# Side-chain changes in a minibinder against a Ty3-G Gag-Pol polyprotein

The target comes from the transposon Ty3-G Gag-Pol polyprotein of Plakobranchus ocellatus.

Target sequence: MSIETEALKLPTFWTTCPSAWLAQTEAQFALHEITADETKYYHVVAALEAATASRSLAVFCSPPPTCKYGAIKSFLTDAYGLSEAEKAAMLLDIKAKELGDSKPL

Starting binder: SALERRKRRLRREIREELRGLYAAHEVQQRELGAFEEVVRKGGSSEELARVVRRYREASRALERHAARLLRLADELRAARAAQ

Predicted structure:
């Protein structure tokens, strides 16, 4: 029975790889034919509440009147960073410190 | 129709890529936990290097699946708009 395809539930937001999370979210919206801006926005908010309740609450309190989904996408991109190179550099920084070398992230 | 067969194929491919993406995410999260454990216990640089390598491999897999998902989602939306 396909009743569950009408009730999309996104996985909890991935703070360590937000671009991958957003990609799967776009794909889920395509699969479920979700096109309305406000519907997309509230799906994303629900996923944020599971992971970052205090921060998601702040974003939720002052949404723009239109383009809510676009605005929250931009916020997540800016707040959590998109660069895998930056994240890999953070993990490799411990190795560089062991060699006495410091590099920017 | 050809269009309907194309849409069915795209949905199937998206589901396959989603499974791959979620599997890669599980590996990435496991390696992040392993990294934190090695740091907490004061592990060797060799242990850290192994964990970082596996984390990077999982992260690259995530990127590949994510790129394919964005393309497939765009293709599915375009196929629907062509009706």
């Amino acid at each position: 029975m396909s009743i569950e395809t009408e009730a999309l539930k996104l996985p909890t937001f991935w703070t360590t790889c937000p671009s991958a999370w957003l990609a799967q979210t776009e794909a889920q919206f395509a699969l479920h034919e979700i096109t309305a801006d406000e519907t997309k926005y509230y799906h994303v908010v629900a996923a944020l509440e599971a992971a970052t309740a205090s921060r998601s609450l702040a974003v939720f309190c002052s949404p723009p009147p239109t383009c809510k989904y676009g605005a929250i996408k931009s916020f997540l991109t800016d707040a959590y960073g998109l660069s895998e190179a930056e994240k890999a550099a953070m993990l490799l920084d411990i190795k560089a410190k062991e060699l006495g070398d410091s590099k920017p992230l | 129709s050809a269009l309907e067969r194309r849409k069915r194929r795209l949905r199937r491919e998206i589901r396959e890529e989603l499974r791959g993406l979620y599997a890669a995410h599980e590996v990435q999260q496991r390696e992040l936990g392993a990294f934190e454990e090695v740091v907490r216990k004061g592990g060797s640089s060799e242990e850290l290097a192994r964990v970082v390598r596996r984390y990077r491999e999982a992260s690259r897999a995530l990127e590949r699946h994510a790129a394919r998902l964005l393309r497939l989602a765009d293709e599915l939306r375009a196929a629907r708009a062509a009706q």

All structures and outcomes here come from computational predictions of the interface, not from measurements.

## 1. Binder position 80

The first trial changes arginine 80 to isoleucine. In the binder's second helix, Arg80 forms a salt bridge with target Glu33 and a hydrogen bond to the backbone of Ala30. The variant looks, in prediction, neither better nor worse than the starting design, which remains the current lead. Ile80 only packs against Glu33, but binder Arg11 takes up a salt bridge there, perhaps compensating.

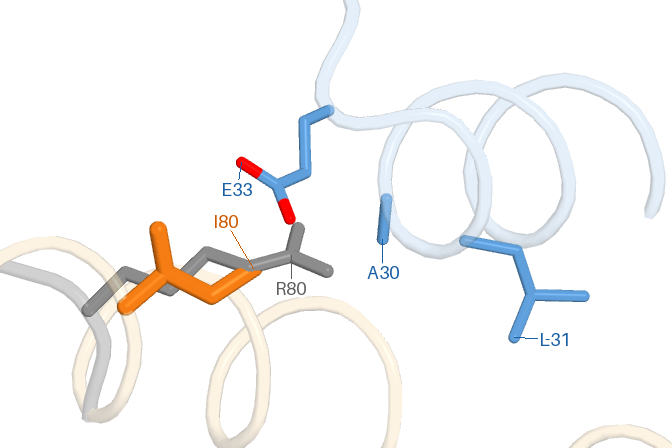
Arginine 80 to isoleucine near target Ala30, Leu31 and Glu33, with the old side chain gray, the new one orange and target residues blue. Dashes in these pictures mark polar contacts in a single prediction; the discussion ignores those that don't recur across predictions.

## 2. Binder position 45

Next is serine 45 to phenylalanine, at a second-helix site with no lasting target contact. The change yields a tighter predicted binder, which becomes the current lead. Phe45 rests on target Leu92 and Leu99, and binder Leu48 now meets Lys95. The ring probably covers hydrophobic surface beyond serine's reach.

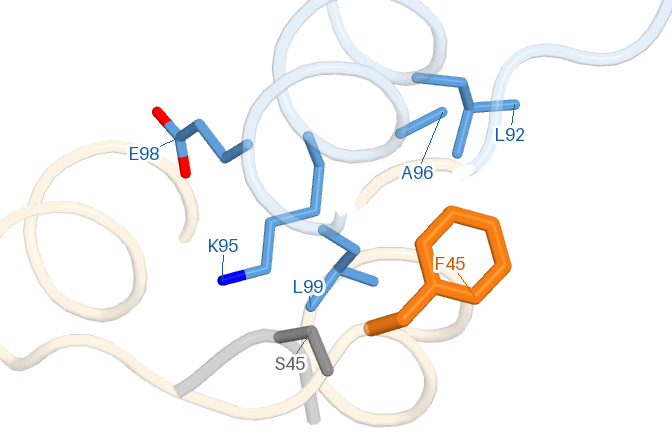
Serine 45 to phenylalanine near target Leu92, Lys95, Ala96 and Leu99.

## 3. Binder position 35

This trial changes phenylalanine 35 to tyrosine, in the first helix, where the ring lies against target Leu91. The prediction is no gain, no loss, so Phe35 stays. Tyr35 contacts target Leu92 instead, and binder Leu48 leaves Lys95. Either ring seems able to find a leucine here.

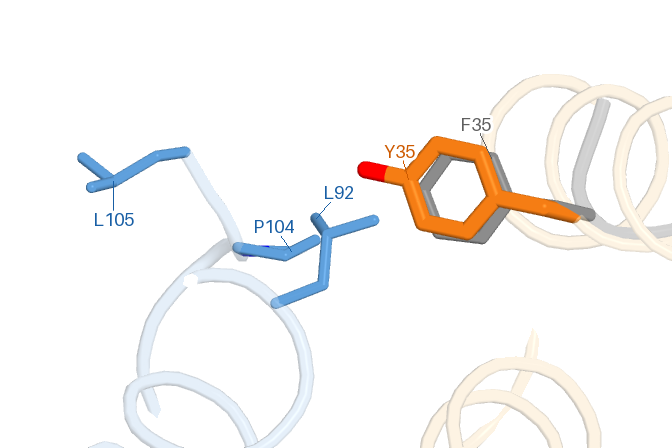
Phenylalanine 35 to tyrosine near target Leu92, Pro104 and Leu105, with the old binder laid onto the new pose.

## 4. Binder position 52

The change is valine 52 to isoleucine. Val52, in the second helix, sits against target Ala88 and Leu92. The variant looks like a worse predicted binder than the current lead and is dropped. Ile52 only grazes target Ala89 and Leu92, and binder Leu48 loses Lys95. A bigger side chain making poorer contact suggests that room is limited.

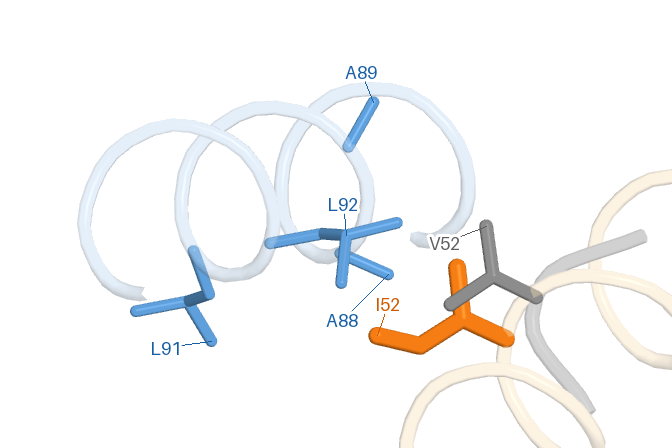
Valine 52 to isoleucine near target Ala88, Ala89, Leu91 and Leu92.

## 5. Binder position 69

Here we change leucine 69 to glutamine, where the second helix meets target Gln24 and Ala27. This yields a predicted binder equivalent to the current lead, so Leu69 stays. Gln69 lies against target Ala23 and Ala27; binder Leu18 also reaches Ala27, while Arg77 loses its salt bridge to target Glu26. Glutamine's methylene groups may supply enough nonpolar contact.

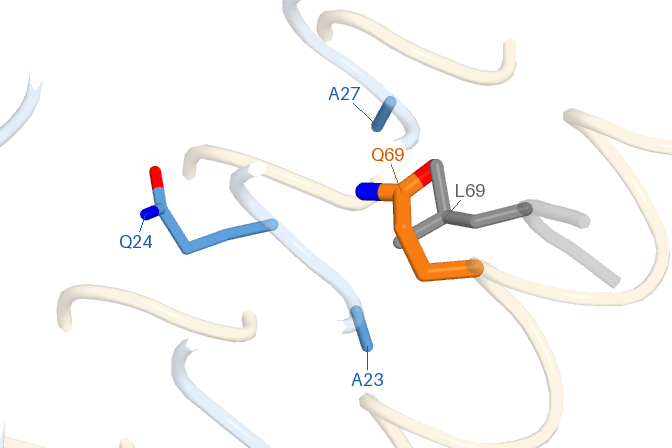
Leucine 69 to glutamine near target Ala23, Gln24 and Ala27.

## 6. Binder positions 11, 55, 62 and 69

This trial combines arginine 11 to glutamine, tyrosine 55 to phenylalanine, leucine 62 to tryptophan and leucine 69 to isoleucine. The original residues touch, respectively, target Leu31, Glu84 (by hydrogen bond), Cys17 and Ala20, and Gln24 and Ala27. The variant is dropped, with far worse predicted binding.

The pose shifts, and binder Leu21 leaves target Trp14. Gln11 keeps target Leu31, Phe55 meets Glu86 but has no hydroxyl for hydrogen bonding, Trp62 lies on Ser19 and Ala20, and Ile69 retains only Ala27. Tryptophan's bulk may displace the binder, but no change is isolated.

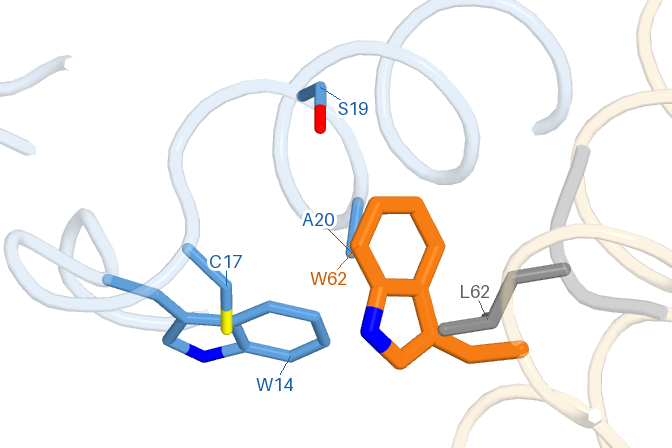
Leucine 62 to tryptophan near target Trp14, Cys17, Ser19 and Ala20.

## 7. Binder positions 11, 18, 28 and 69

The changes are arginine 11 to aspartate, leucine 18 to methionine, glutamine 28 to isoleucine and leucine 69 to lysine. Arg11 touches target Leu31, both leucines touch Gln24, Leu69 also meets Ala27, and Gln28 hydrogen-bonds to Glu84. The variant looks far worse in prediction and is discarded. It has no reliable placement, so new contacts cannot be read. Putting charge against target Ala27 and reversing it beside Leu31 are possible causes.

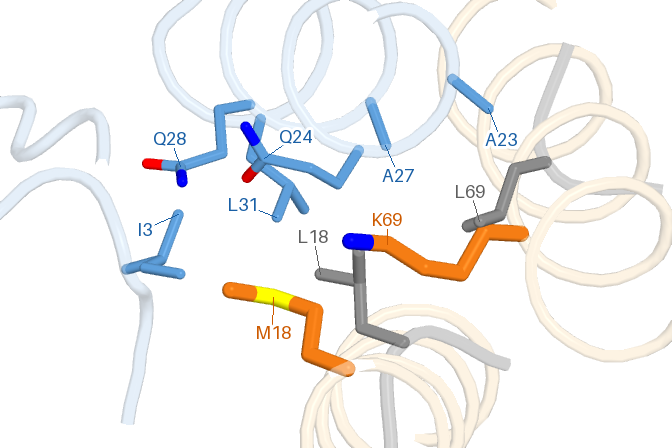
Leucine 69 to lysine and leucine 18 to methionine near target Ala23, Gln24, Ala27, Gln28 and Leu31.

## 8. Binder position 45

Now we change phenylalanine 45 to glutamate, replacing the ring on target Leu92 and Leu99. The result is a predicted binder about equal to the current lead, which keeps Phe45. Glu45 finds no steady partner, the pose shifts, and binder Phe35 and Leu48 lose target Leu91 and Lys95. The contacts do not explain the tie, which cautions against calling the ring essential.

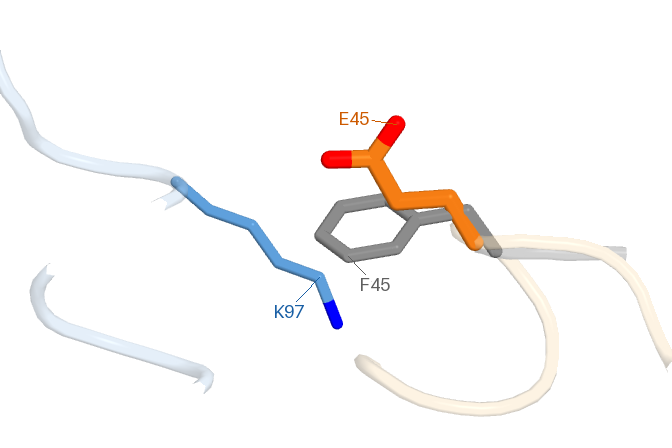
Phenylalanine 45 to glutamate with target Lys97, the old binder laid onto the new pose.

## 9. Binder position 63

The change is glutamate 63 to tyrosine, at a second-helix site lacking a consistent target contact. No gain or loss is predicted, and Glu63 stays. Tyr63 touches target Ala20 and Glu84 and hydrogen-bonds to the latter, while binder Leu48 loses Lys95. The new bond may merely replace bonds to water.

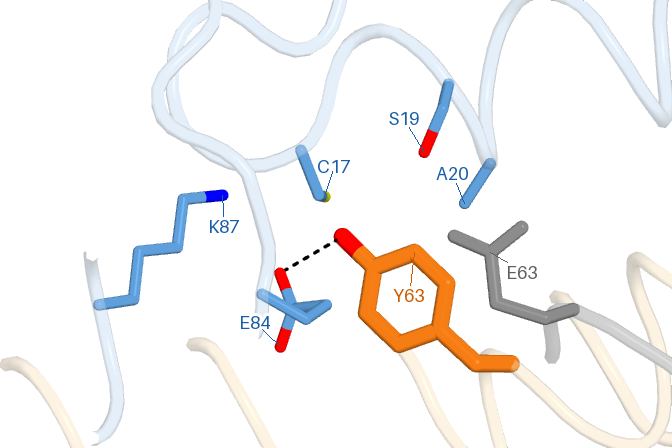
Glutamate 63 to tyrosine near target Cys17, Ser19, Ala20, Glu84 and Lys87.

## 10. Binder position 28

Next comes glutamine 28 to phenylalanine. Gln28, in the first helix, hydrogen-bonds to target Glu84. The variant looks like a better predicted binder and becomes the current lead. Phe28 settles against target Thr16 and Cys17, in a loop. Covering these small side chains with a ring is probably worth more than the lost hydrogen bond.

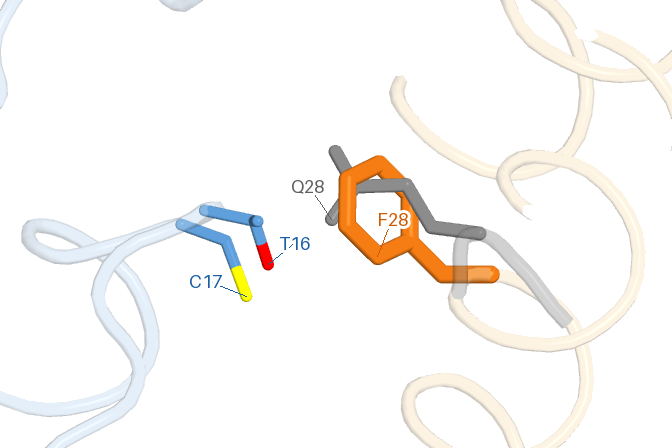
Glutamine 28 to phenylalanine near target Thr16 and Cys17, with the old binder laid onto the new pose.

## 11. Binder position 66

We change alanine 66 to tryptophan, where the second helix touches target Ala20. This yields a predicted binder on a par with the current lead, so Ala66 stays. Trp66 spreads over target Ser19, Ala20 and Ala23; binder Phe35 gains Ala88, but Leu70 loses Glu26. The gains and the loss may cancel.

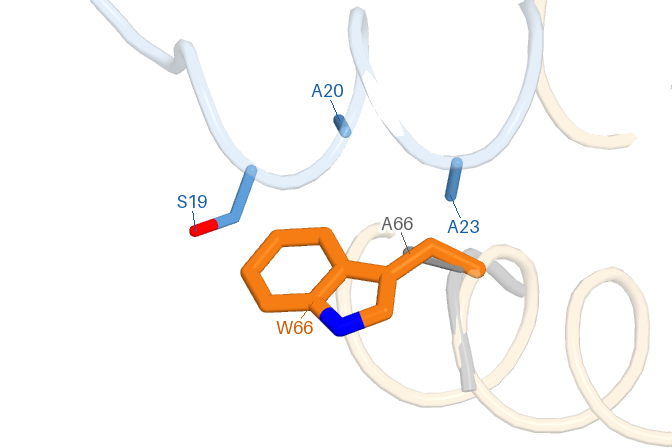
Alanine 66 to tryptophan near target Ser19, Ala20 and Ala23.

## 12. Binder position 25

This trial changes histidine 25 to leucine. His25, in the first helix, lies against target Trp14. The variant is dropped, as it is predicted to bind worse. Leu25 still touches Trp14, but binder Tyr22 stops packing against target Gln24, and Gln29 loses its hydrogen bond to Thr16. Leucine's branched shape may unsettle its neighbors.

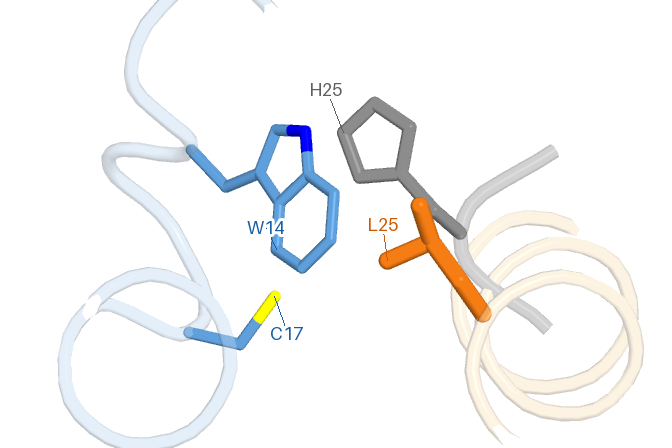
Histidine 25 to leucine near target Trp14 and Cys17.

## 13. Binder positions 21, 28, 29 and 70

This trial combines leucine 21 to tryptophan, phenylalanine 28 to asparagine, glutamine 29 to threonine and leucine 70 to phenylalanine. The old residues contact, in order, target Trp14 and Gln24, Thr16 and Cys17, Thr16 (by hydrogen bond), and Ala23 and Glu26. The variant looks like a much weaker predicted binder and is set aside. No trustworthy pose emerges. Crowding at target Trp14 and lost contact with Thr16 are plausible but inseparable causes.

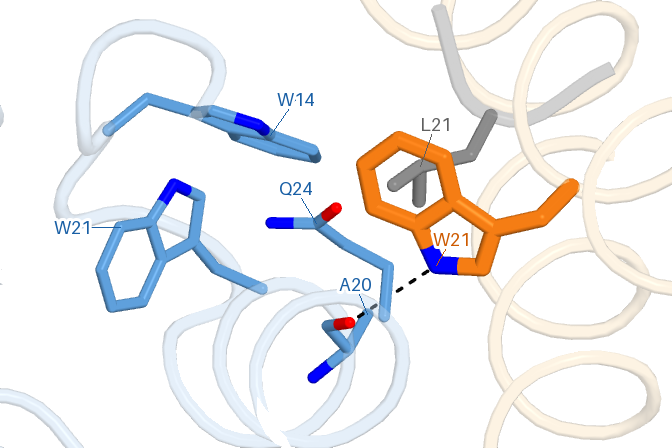
Leucine 21 to tryptophan near target Trp14, Ala20, Trp21 and Gln24.

## 14. Binder positions 21, 53, 56 and 69

The changes are leucine 21 to tryptophan, arginine 53 to aspartate, arginine 56 to glutamate and leucine 69 to tryptophan. The leucines flank target Gln24, also touching Trp14 and Ala27 respectively. Arg53 brushes target Pro104 and Leu105, while Arg56 lies on Ala89 and forms a salt bridge with Asp93.

Together they yield a far looser predicted binder, which is discarded. Its placement is again uncertain. The tryptophans may crowd target Gln24, and Glu56 could repel Asp93, but neither idea is tested alone.

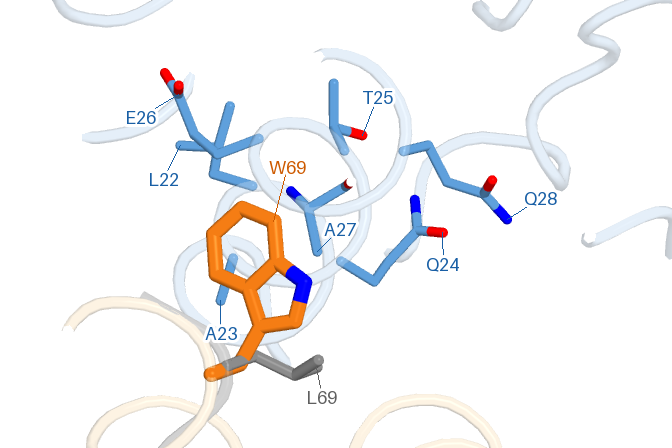
Leucine 69 to tryptophan near target Ala23, Gln24, Glu26 and Ala27, with the variant laid onto the earlier design's pose.

## 15. Binder positions 39, 52, 57 and 83

Here we combine valine 39 to methionine, valine 52 to serine, glutamate 57 to arginine and glutamine 83 to asparagine. Only Val52 has steady target contacts, now with Ala89, Leu92 and Leu105. The variant is a keeper: predicted to bind better, it becomes the current lead.

Met39 brushes target Ala88, Ser52 retains Leu92, and Arg57 and Asn83 have no regular partners. Binder Phe35 gains target Ala88, Ala89 and Leu92. A smaller residue at 52 may let that ring settle, consistent with isoleucine's setback, though the credit belongs to the whole set.

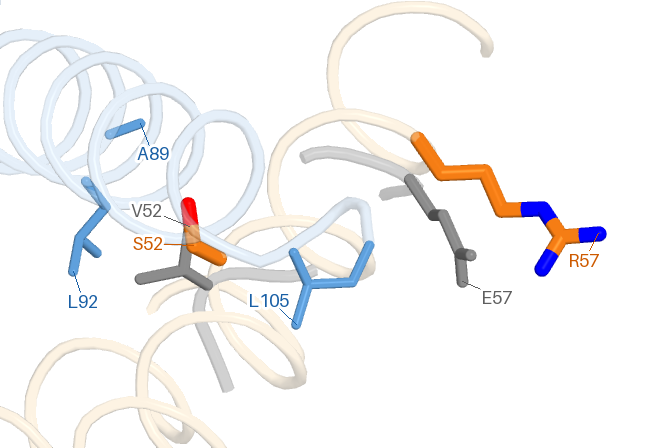
Valine 52 to serine and glutamate 57 to arginine, with target Ala89, Leu92 and Leu105.

## 16. Binder position 18

The change is leucine 18 to threonine, where the first helix touches target Gln24. Predicted binding looks neither better nor worse, so Leu18 stays. Thr18 hydrogen-bonds to target Gln28 as binder Tyr22 loses that bond, apparently an even exchange. Binder Ala73 also gains target Ala27, while Arg77 loses its salt bridge to Glu26.

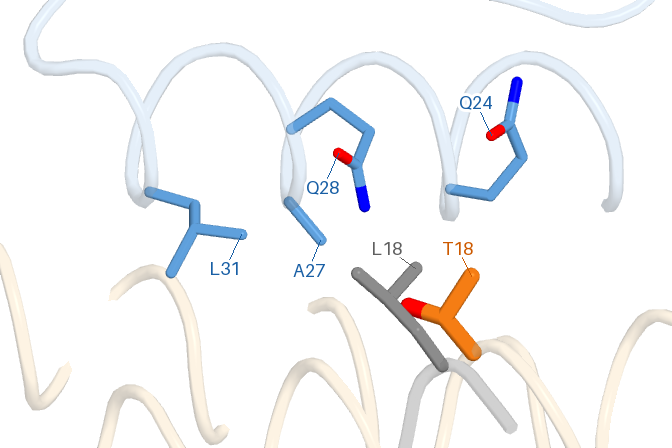
Leucine 18 to threonine near target Gln24, Ala27, Gln28 and Leu31.

## 17. Binder position 25

We change histidine 25 to methionine, again replacing the ring against target Trp14. This yields a predicted binder equivalent to the current lead, which keeps His25. Met25 touches target Trp14 and Cys17, and binder Gln29 loses its bond to Thr16. Since leucine also costs that bond, its loss alone cannot explain trial 12; flexible methionine may simply fit better.

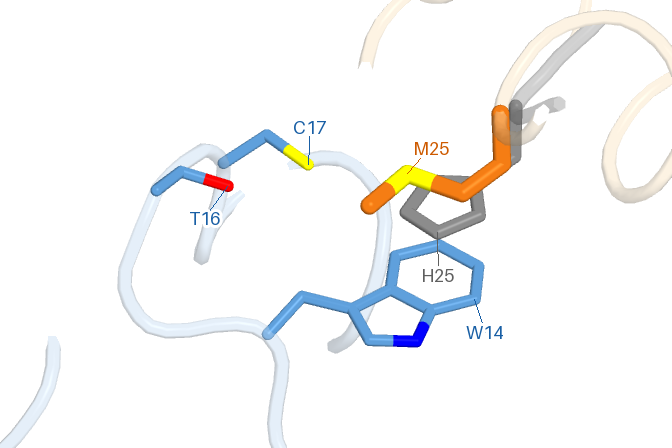
Histidine 25 to methionine near target Trp14, Thr16 and Cys17.

## 18. Binder position 14

This trial changes isoleucine 14 to valine, in the first helix against target Leu31. The prediction is no gain, no loss, and Ile14 stays. Val14 keeps the contact, while binder Leu18 and Ala73 reach target Ala27 and Leu76 reaches Leu31. Neighbors may make up for the missing carbon.

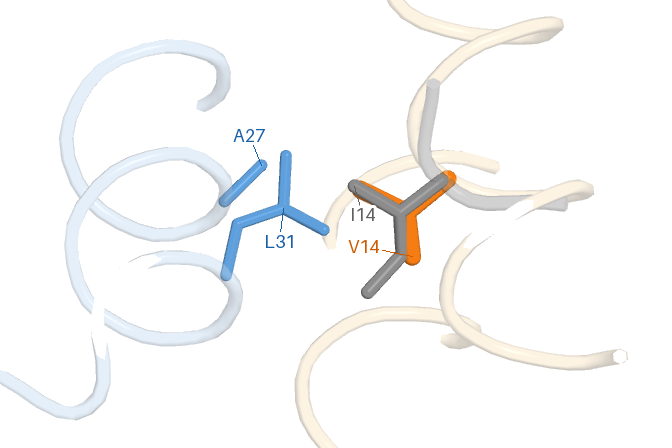
Isoleucine 14 to valine near target Ala27 and Leu31.

## What the predictions favor

The best design comes from trial 15 and carries Phe28, Met39, Phe45, Ser52, Arg57 and Asn83. It is predicted to bind far better than the start, with a confidently modelled interface.

Final binder: SALERRKRRLRREIREELRGLYAAHEVFQRELGAFEEVMRKGGSFEELARVSRRYRRASRALERHAARLLRLADELRAARAAN

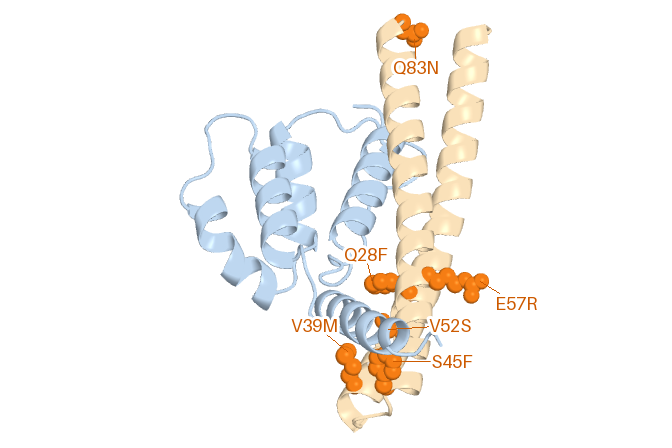
The whole final complex, with the target pale blue, the binder pale orange and side chains that differ from the start as orange spheres.

The predictions favor largely nonpolar coverage of two target regions. In the region from Trp14 to Leu31, binder Leu21, Tyr22 and His25 gather on Trp14, and an aromatic ring at 28 covers Thr16 and Cys17. Binder Leu62, Ala66, Leu69 and Leu70 follow the alanine-rich helix, while a branched hydrophobic residue at 14 meets Leu31. In the region around target Leu92, the favored arrangement is rings at binder 35 and 45, leucine at 48 and a small residue at 52, although glutamate at 45 ties in a shifted pose.

Binder Arg56, Arg77 and Arg80 pair with target Asp93, Glu26 and Glu33, and Tyr22 hydrogen-bonds to Gln24 and Gln28. Several such polar contacts appear exchangeable, and extra contact at binder 63 or 66 brings no predicted gain.

The predictions argue against isoleucine at binder 52 and leucine at 25. With less certainty, because the changes come in groups, they also disfavor tryptophan at 21, 62 or 69, lysine at 69, and acidic replacements for the arginines at 11, 53 and 56.